# A nanobody against an acylphosphatase

The target is an acylphosphatase from Alphaproteobacteria.

Target sequence: MEKELSCSYLVRIEGRVQGVWYRRWTEQQAKKRDLSGWVKNLPDGAVEALVSGPESGVRQMLQDFQNGPSAAEVLSVEARECDPPAKTGFHLIKST

Starting nanobody, numbered sequentially along its chain: DVQLVESGGGLVQPGGSLRLSCAASESISRFFLMAWYRQGPGEQRELVAVIWRDGITTYADSVKGRFTISRDNAKNMVYLLMSNLRPEDTAVYYCNRGLAGPWGQGTQVTVSS

This is the structural model for those sequences.
């Protein structure tokens, strides 16, 4: 069997995306797909996430970010390739 | 980094068709995704279409059924075939290897009678 390539993306989600369970929803989706990374709220109202793992899982994650959880109103999703995360697993990050 | 040059825009009547092209300076077969964005007058830049390395395509709801993204890895080209164009499709169109900048010059599409 061919092994699937891995990739890592740093994602910024803008819109009405805080206070709508976006971080919890992101964690659930990432764990379902065995992705590593993290998600946090940013001070400017955006959500930032790092998602890393098999390309098919990252693709599905980036597609899902376009809509978010049902209560969210996503206006934009920007994603840039980045280095893989230092920690394994998927983490909710407390915003500061 | 990779250079991407958009072309193929122009003036077209409503209901018309155009094919946009994106020429890359490097092999695109190694990119996880290629995408088209557009920005209309006074609007934010919006994602229009994505083609993923595995060949799956994704479209914004506003263009589903009318636009087709494709790529030719041998020619290092990505295309956006636009059909049944409407005035609201008027925008500068950009291609990109990610879902973020930097952005090139783009190619203007104007849909007007």

All structures here are computed, and the verdicts on binding are predictions drawn from them, not measurements.

## The CDR2 and CDR3 contacts

The nanobody mutant Arg53→Tyr/Gly101→Ser is predicted to bind far more weakly than the starting design. Arg53 in CDR2 packs against target Leu5 and Glu55 and forms a salt bridge with the latter, while the backbone of Gly101 in CDR3 hydrogen-bonds to target Arg80. The mutant has no reliable pose. Tyrosine cannot replace the positive charge and serine restricts the backbone, so either could be responsible.

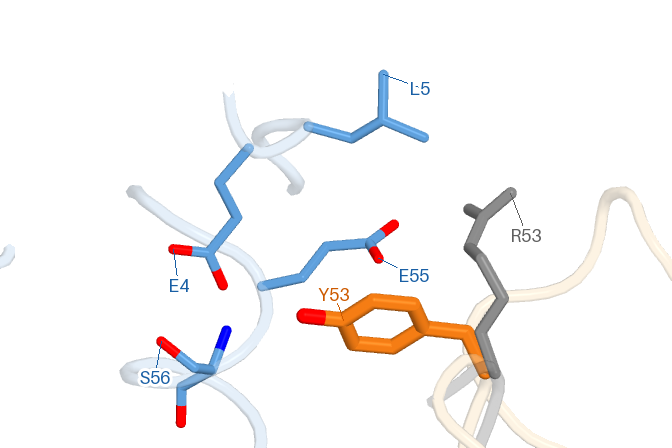
Arg53→Tyr laid onto the earlier pose near target Leu5 and Glu55, with the old side chain gray, the new one orange and target residues blue. Throughout, dashed lines are the polar contacts of just the one model drawn; some don't hold up in repeat predictions, and the text doesn't count them.

Predicted binding after Arg97→Ile is stronger, and this mutant becomes the running best. Arg97 in CDR3 forms a salt bridge with target Glu81, whereas isoleucine makes no lasting contact. The contacts do not explain the gain, but they show that this ion pair is dispensable in the model.

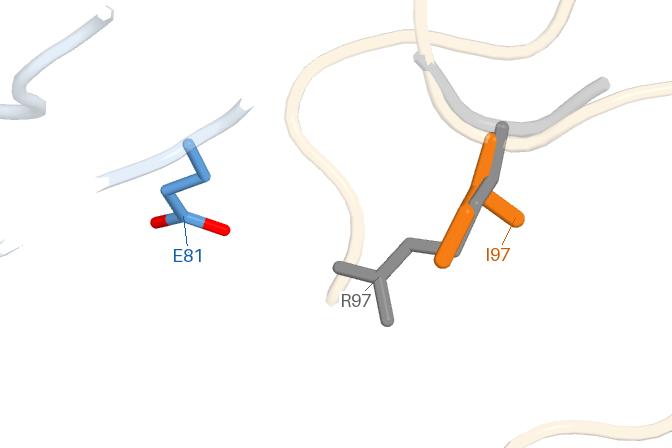
Arg97→Ile beside target Glu81.

In short, the prediction for Ala100→Ile is much worse. In the running best, this CDR3 alanine rests against Glu78 on a target strand; with isoleucine, the nanobody finds no dependable placement. A bulky, branched side chain may not fit where a methyl group does.

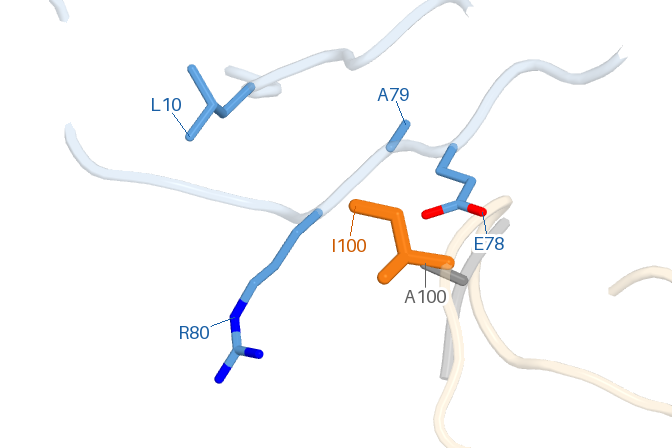
Ala100→Ile near target Glu78, Ala79 and Arg80.

With Asp54→Tyr/Leu99→Trp, the modelled interaction is severely undermined. Asp54 in CDR2 pairs with the charge of target Arg59. Leu99 in CDR3 packs against target Leu62 and Ala79 and shares a backbone-to-backbone hydrogen bond with Ala79. No convincing complex emerges, which could reflect the lost charge, crowding by the large indole ring, or both.

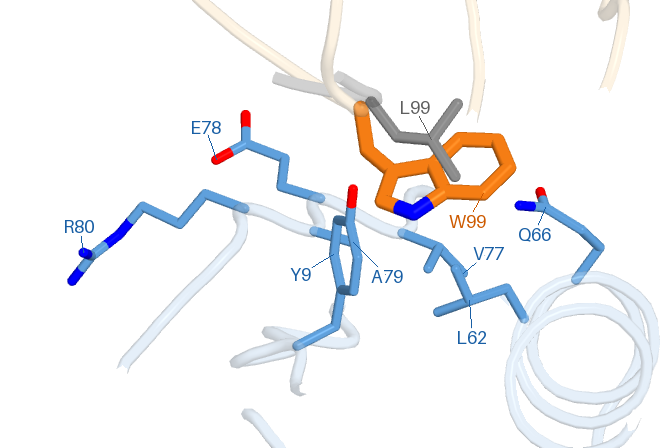
Leu99→Trp laid onto the earlier pose among target Leu62, Val77 and Ala79.

## CDR1 and its CDR3 partners

Phe32→Met/Ala100→Leu is predicted to weaken binding greatly relative to the running best. Phe32 in CDR1 lies between target strand residues Cys7 and Tyr9 and helix residues Glu55, Val58 and Arg59. Flexible methionine may fill this space less well than a flat ring, while leucine again enlarges the side chain facing target Glu78. The pose becomes uncertain, and the two effects cannot be separated.

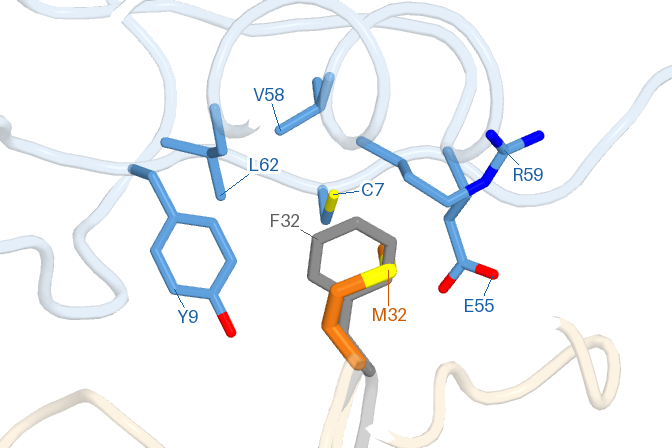
Phe32→Met laid onto the earlier pose among target Cys7, Tyr9, Glu55, Val58 and Arg59.

Binding after Leu33→Ile/Leu99→Arg is expected to be far weaker, with no trustworthy pose. Leu33 in CDR1 only grazes target Tyr9, whereas Leu99 sits against the nonpolar side chains of target Leu62 and Ala79. A charged arginine seems ill suited there, although the change at 33 may also contribute.

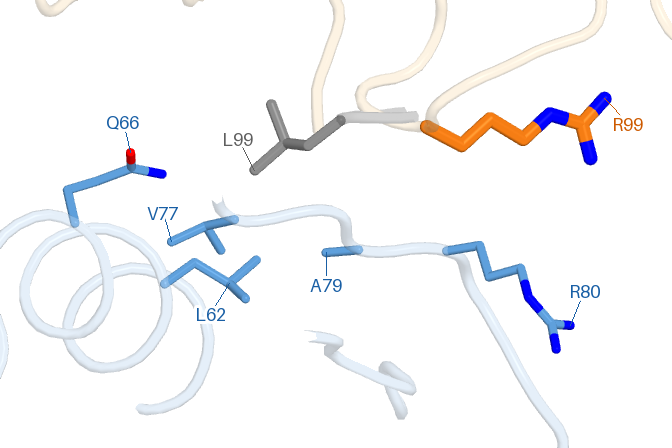
Leu99→Arg laid onto the earlier pose near target Leu62, Gln66 and Ala79.

The computed verdict on Phe32→Tyr/Leu33→Met is much worse. Both mutations look conservative, yet the binding mode is no longer well defined. The added hydroxyl may lack room or a partner where Phe32 meets target Cys7 and Val58, or methionine may disturb the loop beside target Tyr9.

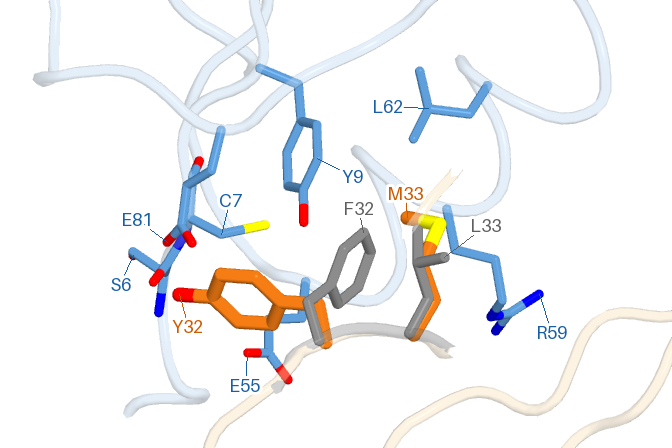
Phe32→Tyr/Leu33→Met laid onto the earlier pose near target Cys7, Tyr9, Glu55 and Arg59.

Leu33→Arg/Ile97→Val badly undermines the predicted interaction. Leu33 merely brushes target Tyr9 and Ile97 has no persistent partner, so lost contacts hardly explain why the mutant lacks a credible pose. One possibility is that these residues help shape the nanobody's own loops.

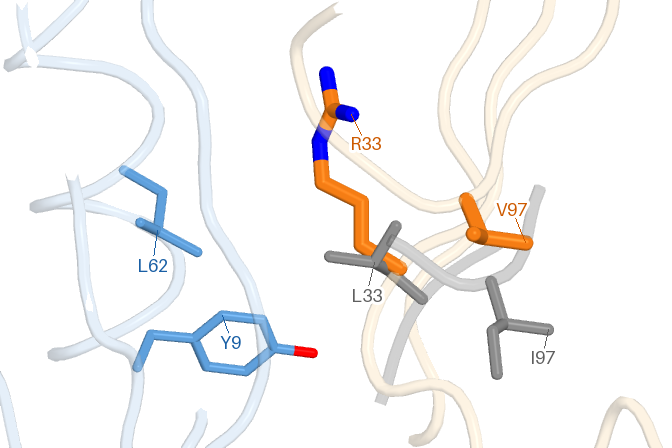
Leu33→Arg/Ile97→Val with target Tyr9 and Leu62.

## CDR3 along the target strand

Gly98→Gln/Ala100→Ser improves predicted binding, and both mutations pass into the running best. Gly98 makes only glancing contact with target Ala79, but glutamine has a side chain to lay against target Arg80. Serine stays small and rests on target Glu78, as alanine does. The added packing is a plausible source of the gain, though neither mutation is tested alone.

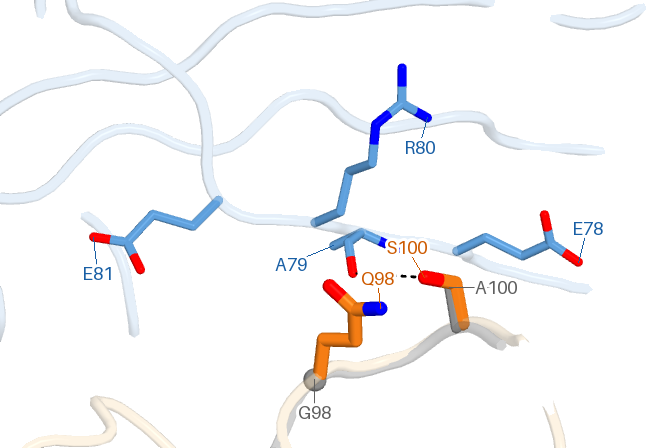
Gly98→Gln/Ala100→Ser along target Glu78, Ala79, Arg80 and Glu81.

## Around target Glu55

Modelled binding after Phe32→Lys is far weaker. The ring that packs against target Cys7, Tyr9, Val58 and their neighbours gives way to a flexible, charged chain, and no clear pose remains. Even with target Glu55 nearby as a possible partner, this site appears to favor a nonpolar ring.

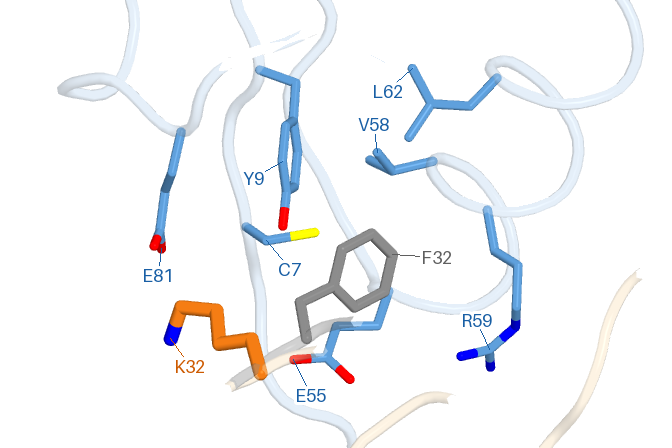
Phe32→Lys among target Cys7, Tyr9, Glu55, Val58 and Arg59.

Arg53→Glu/Asp54→Tyr comes out much worse in the prediction. These neighbours normally form salt bridges with target Glu55 and Arg59, respectively, on one helix. The mutations remove both pairings and would put a negative charge beside Glu55, which probably explains the absence of a reliable complex.

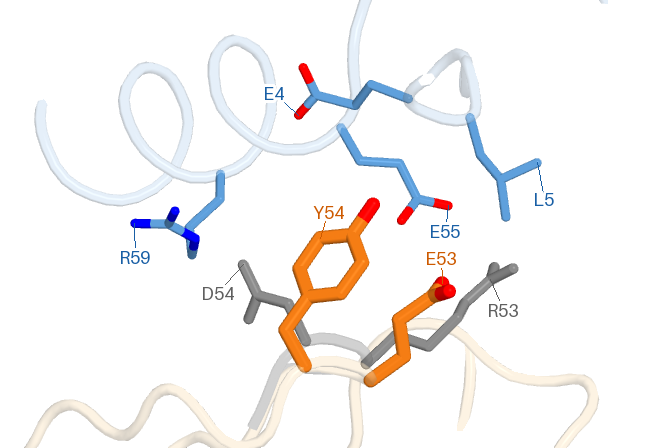
Arg53→Glu/Asp54→Tyr laid onto the earlier pose near target Leu5, Glu55 and Arg59.

With Arg53→Leu alone, the computed interaction is severely weakened and the pose is unresolved. Leucine could in principle pack against target Leu5 as arginine does, but it cannot form the salt bridge to target Glu55. Together with the tyrosine and glutamate mutants, this suggests that the position needs arginine's charge, its reach, or both.

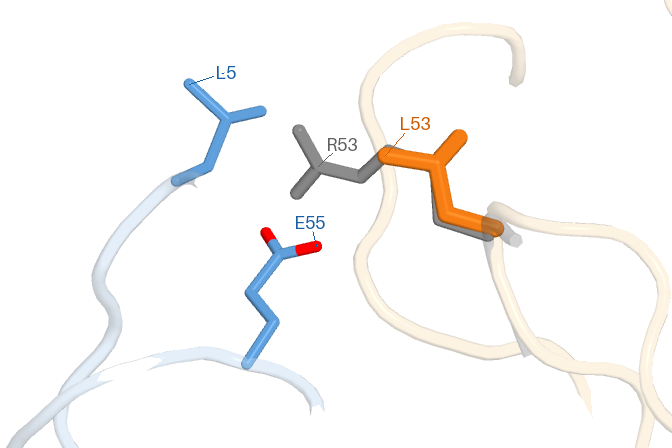
Arg53→Leu laid onto the earlier pose beside target Leu5 and Glu55.

Phe32→Val/Ile56→Leu is predicted to bind far less well than the running best, again without a settled placement. Valine is probably too short to span the target's strand and helix as Phe32 does. The swap at 56 in CDR2 also reshapes a side chain that packs on target Arg59, and its share of the loss is unknown.

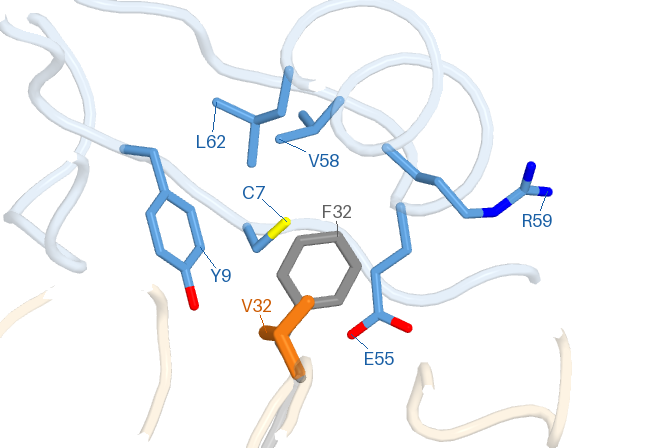
Phe32→Val laid onto the earlier pose among target Cys7, Tyr9, Val58 and Arg59.

## Around target Arg80 and Arg59

Predicted binding after Ile97→Glu/Ser100→Ala is stronger, making this the running best. Like isoleucine, Glu97 has no steady contact with the target. The restored Ala100 packs against target Arg80, where serine lay against Glu78, and the nanobody's Gln98 gains a hydrogen bond to the backbone of target Glu81. A small reseating of CDR3 may account for the gain, but neither mutation can be credited separately.

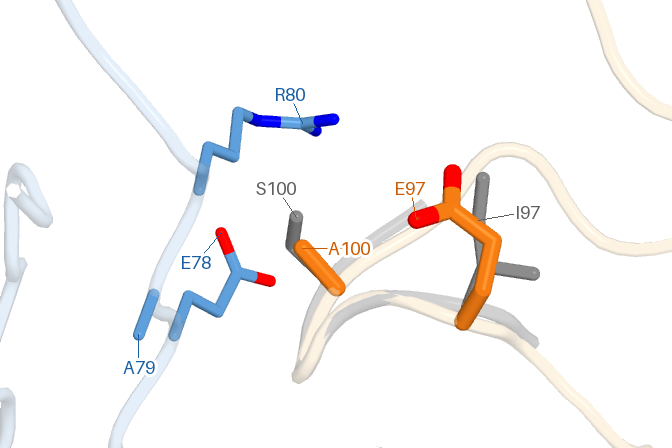
Ile97→Glu/Ser100→Ala near target Glu78, Ala79 and Arg80.

In a word, the prediction for Ile56→Asp is worse. Isoleucine packs against target Arg59, whereas aspartate forms a salt bridge with it, and the nanobody's Trp52 picks up a contact with target Gln63. Arg59 already has a charged partner in the nanobody's Asp54, so another may be worth less than nonpolar cover for its long side chain.

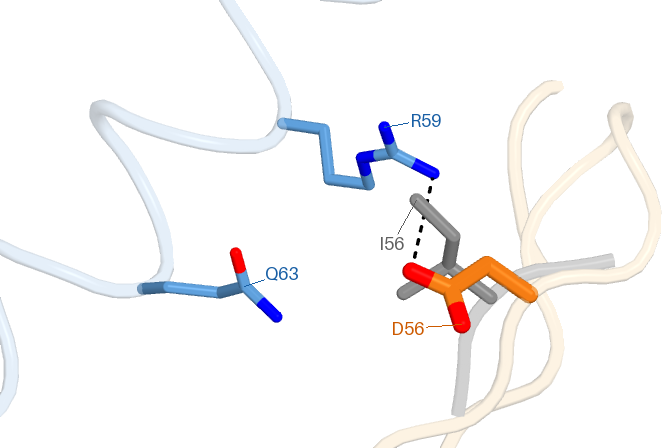
Ile56→Asp beside target Arg59 and Gln63.

Gln98→Asn undermines the modelled interaction. Asparagine retains both the packing on target Arg80 and the hydrogen bond to the backbone of target Glu81, so the contacts alone do not explain the loss. Being one methylene shorter, it may make them with poorer geometry.

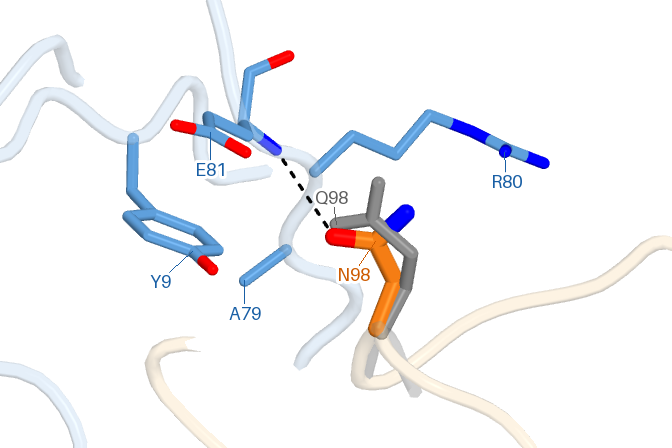
Gln98→Asn near target Ala79, Arg80 and Glu81.

## The whole interface

The best design overall carries Arg97→Glu/Gly98→Gln relative to the start. It is predicted to bind far better than the starting nanobody, with a confidently modelled interface.

Final sequence: DVQLVESGGGLVQPGGSLRLSCAASESISRFFLMAWYRQGPGEQRELVAVIWRDGITTYADSVKGRFTISRDNAKNMVYLLMSNLRPEDTAVYYCNEQLAGPWGQGTQVTVSS

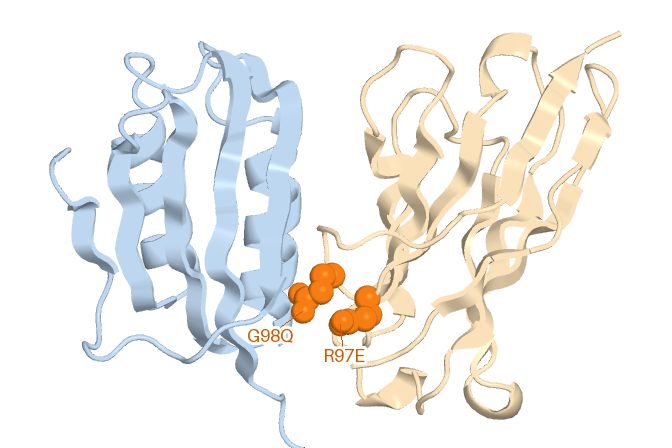
The final complex, with the target pale blue, the nanobody pale orange and the side chains that differ from the start as orange spheres.

Against the target's helix and the strand beside it, the predictions favor keeping CDR1 and CDR2 as they are. Phe32 supplies a nonpolar ring between target Cys7, Tyr9 and Val58, while Arg53 and Asp54 offer opposite charges to target Glu55 and Arg59. Trp52 and Ile56 cover Arg59, and Thr58 hydrogen-bonds to target Gln63, although Trp52 and Thr58 are never varied.

Along the target strand from Glu78 to Glu81, the predictions favor a close-fitting CDR3. Gln98 reaches target Arg80 and the Glu81 backbone, Leu99 provides medium-sized nonpolar packing and a backbone hydrogen bond to target Ala79, and a small residue at 100 precedes Gly101, whose backbone bonds to target Arg80. Position 97 needs no direct contact.

The models argue against lysine at 32, leucine at 53, aspartate at 56, asparagine at 98 and a bulky residue such as isoleucine at 100. Changes at Leu33, Asp54, Leu99 and Gly101 also fare poorly, but only ever in company with another mutation. An extra salt bridge is not in itself a predicted advantage on this target.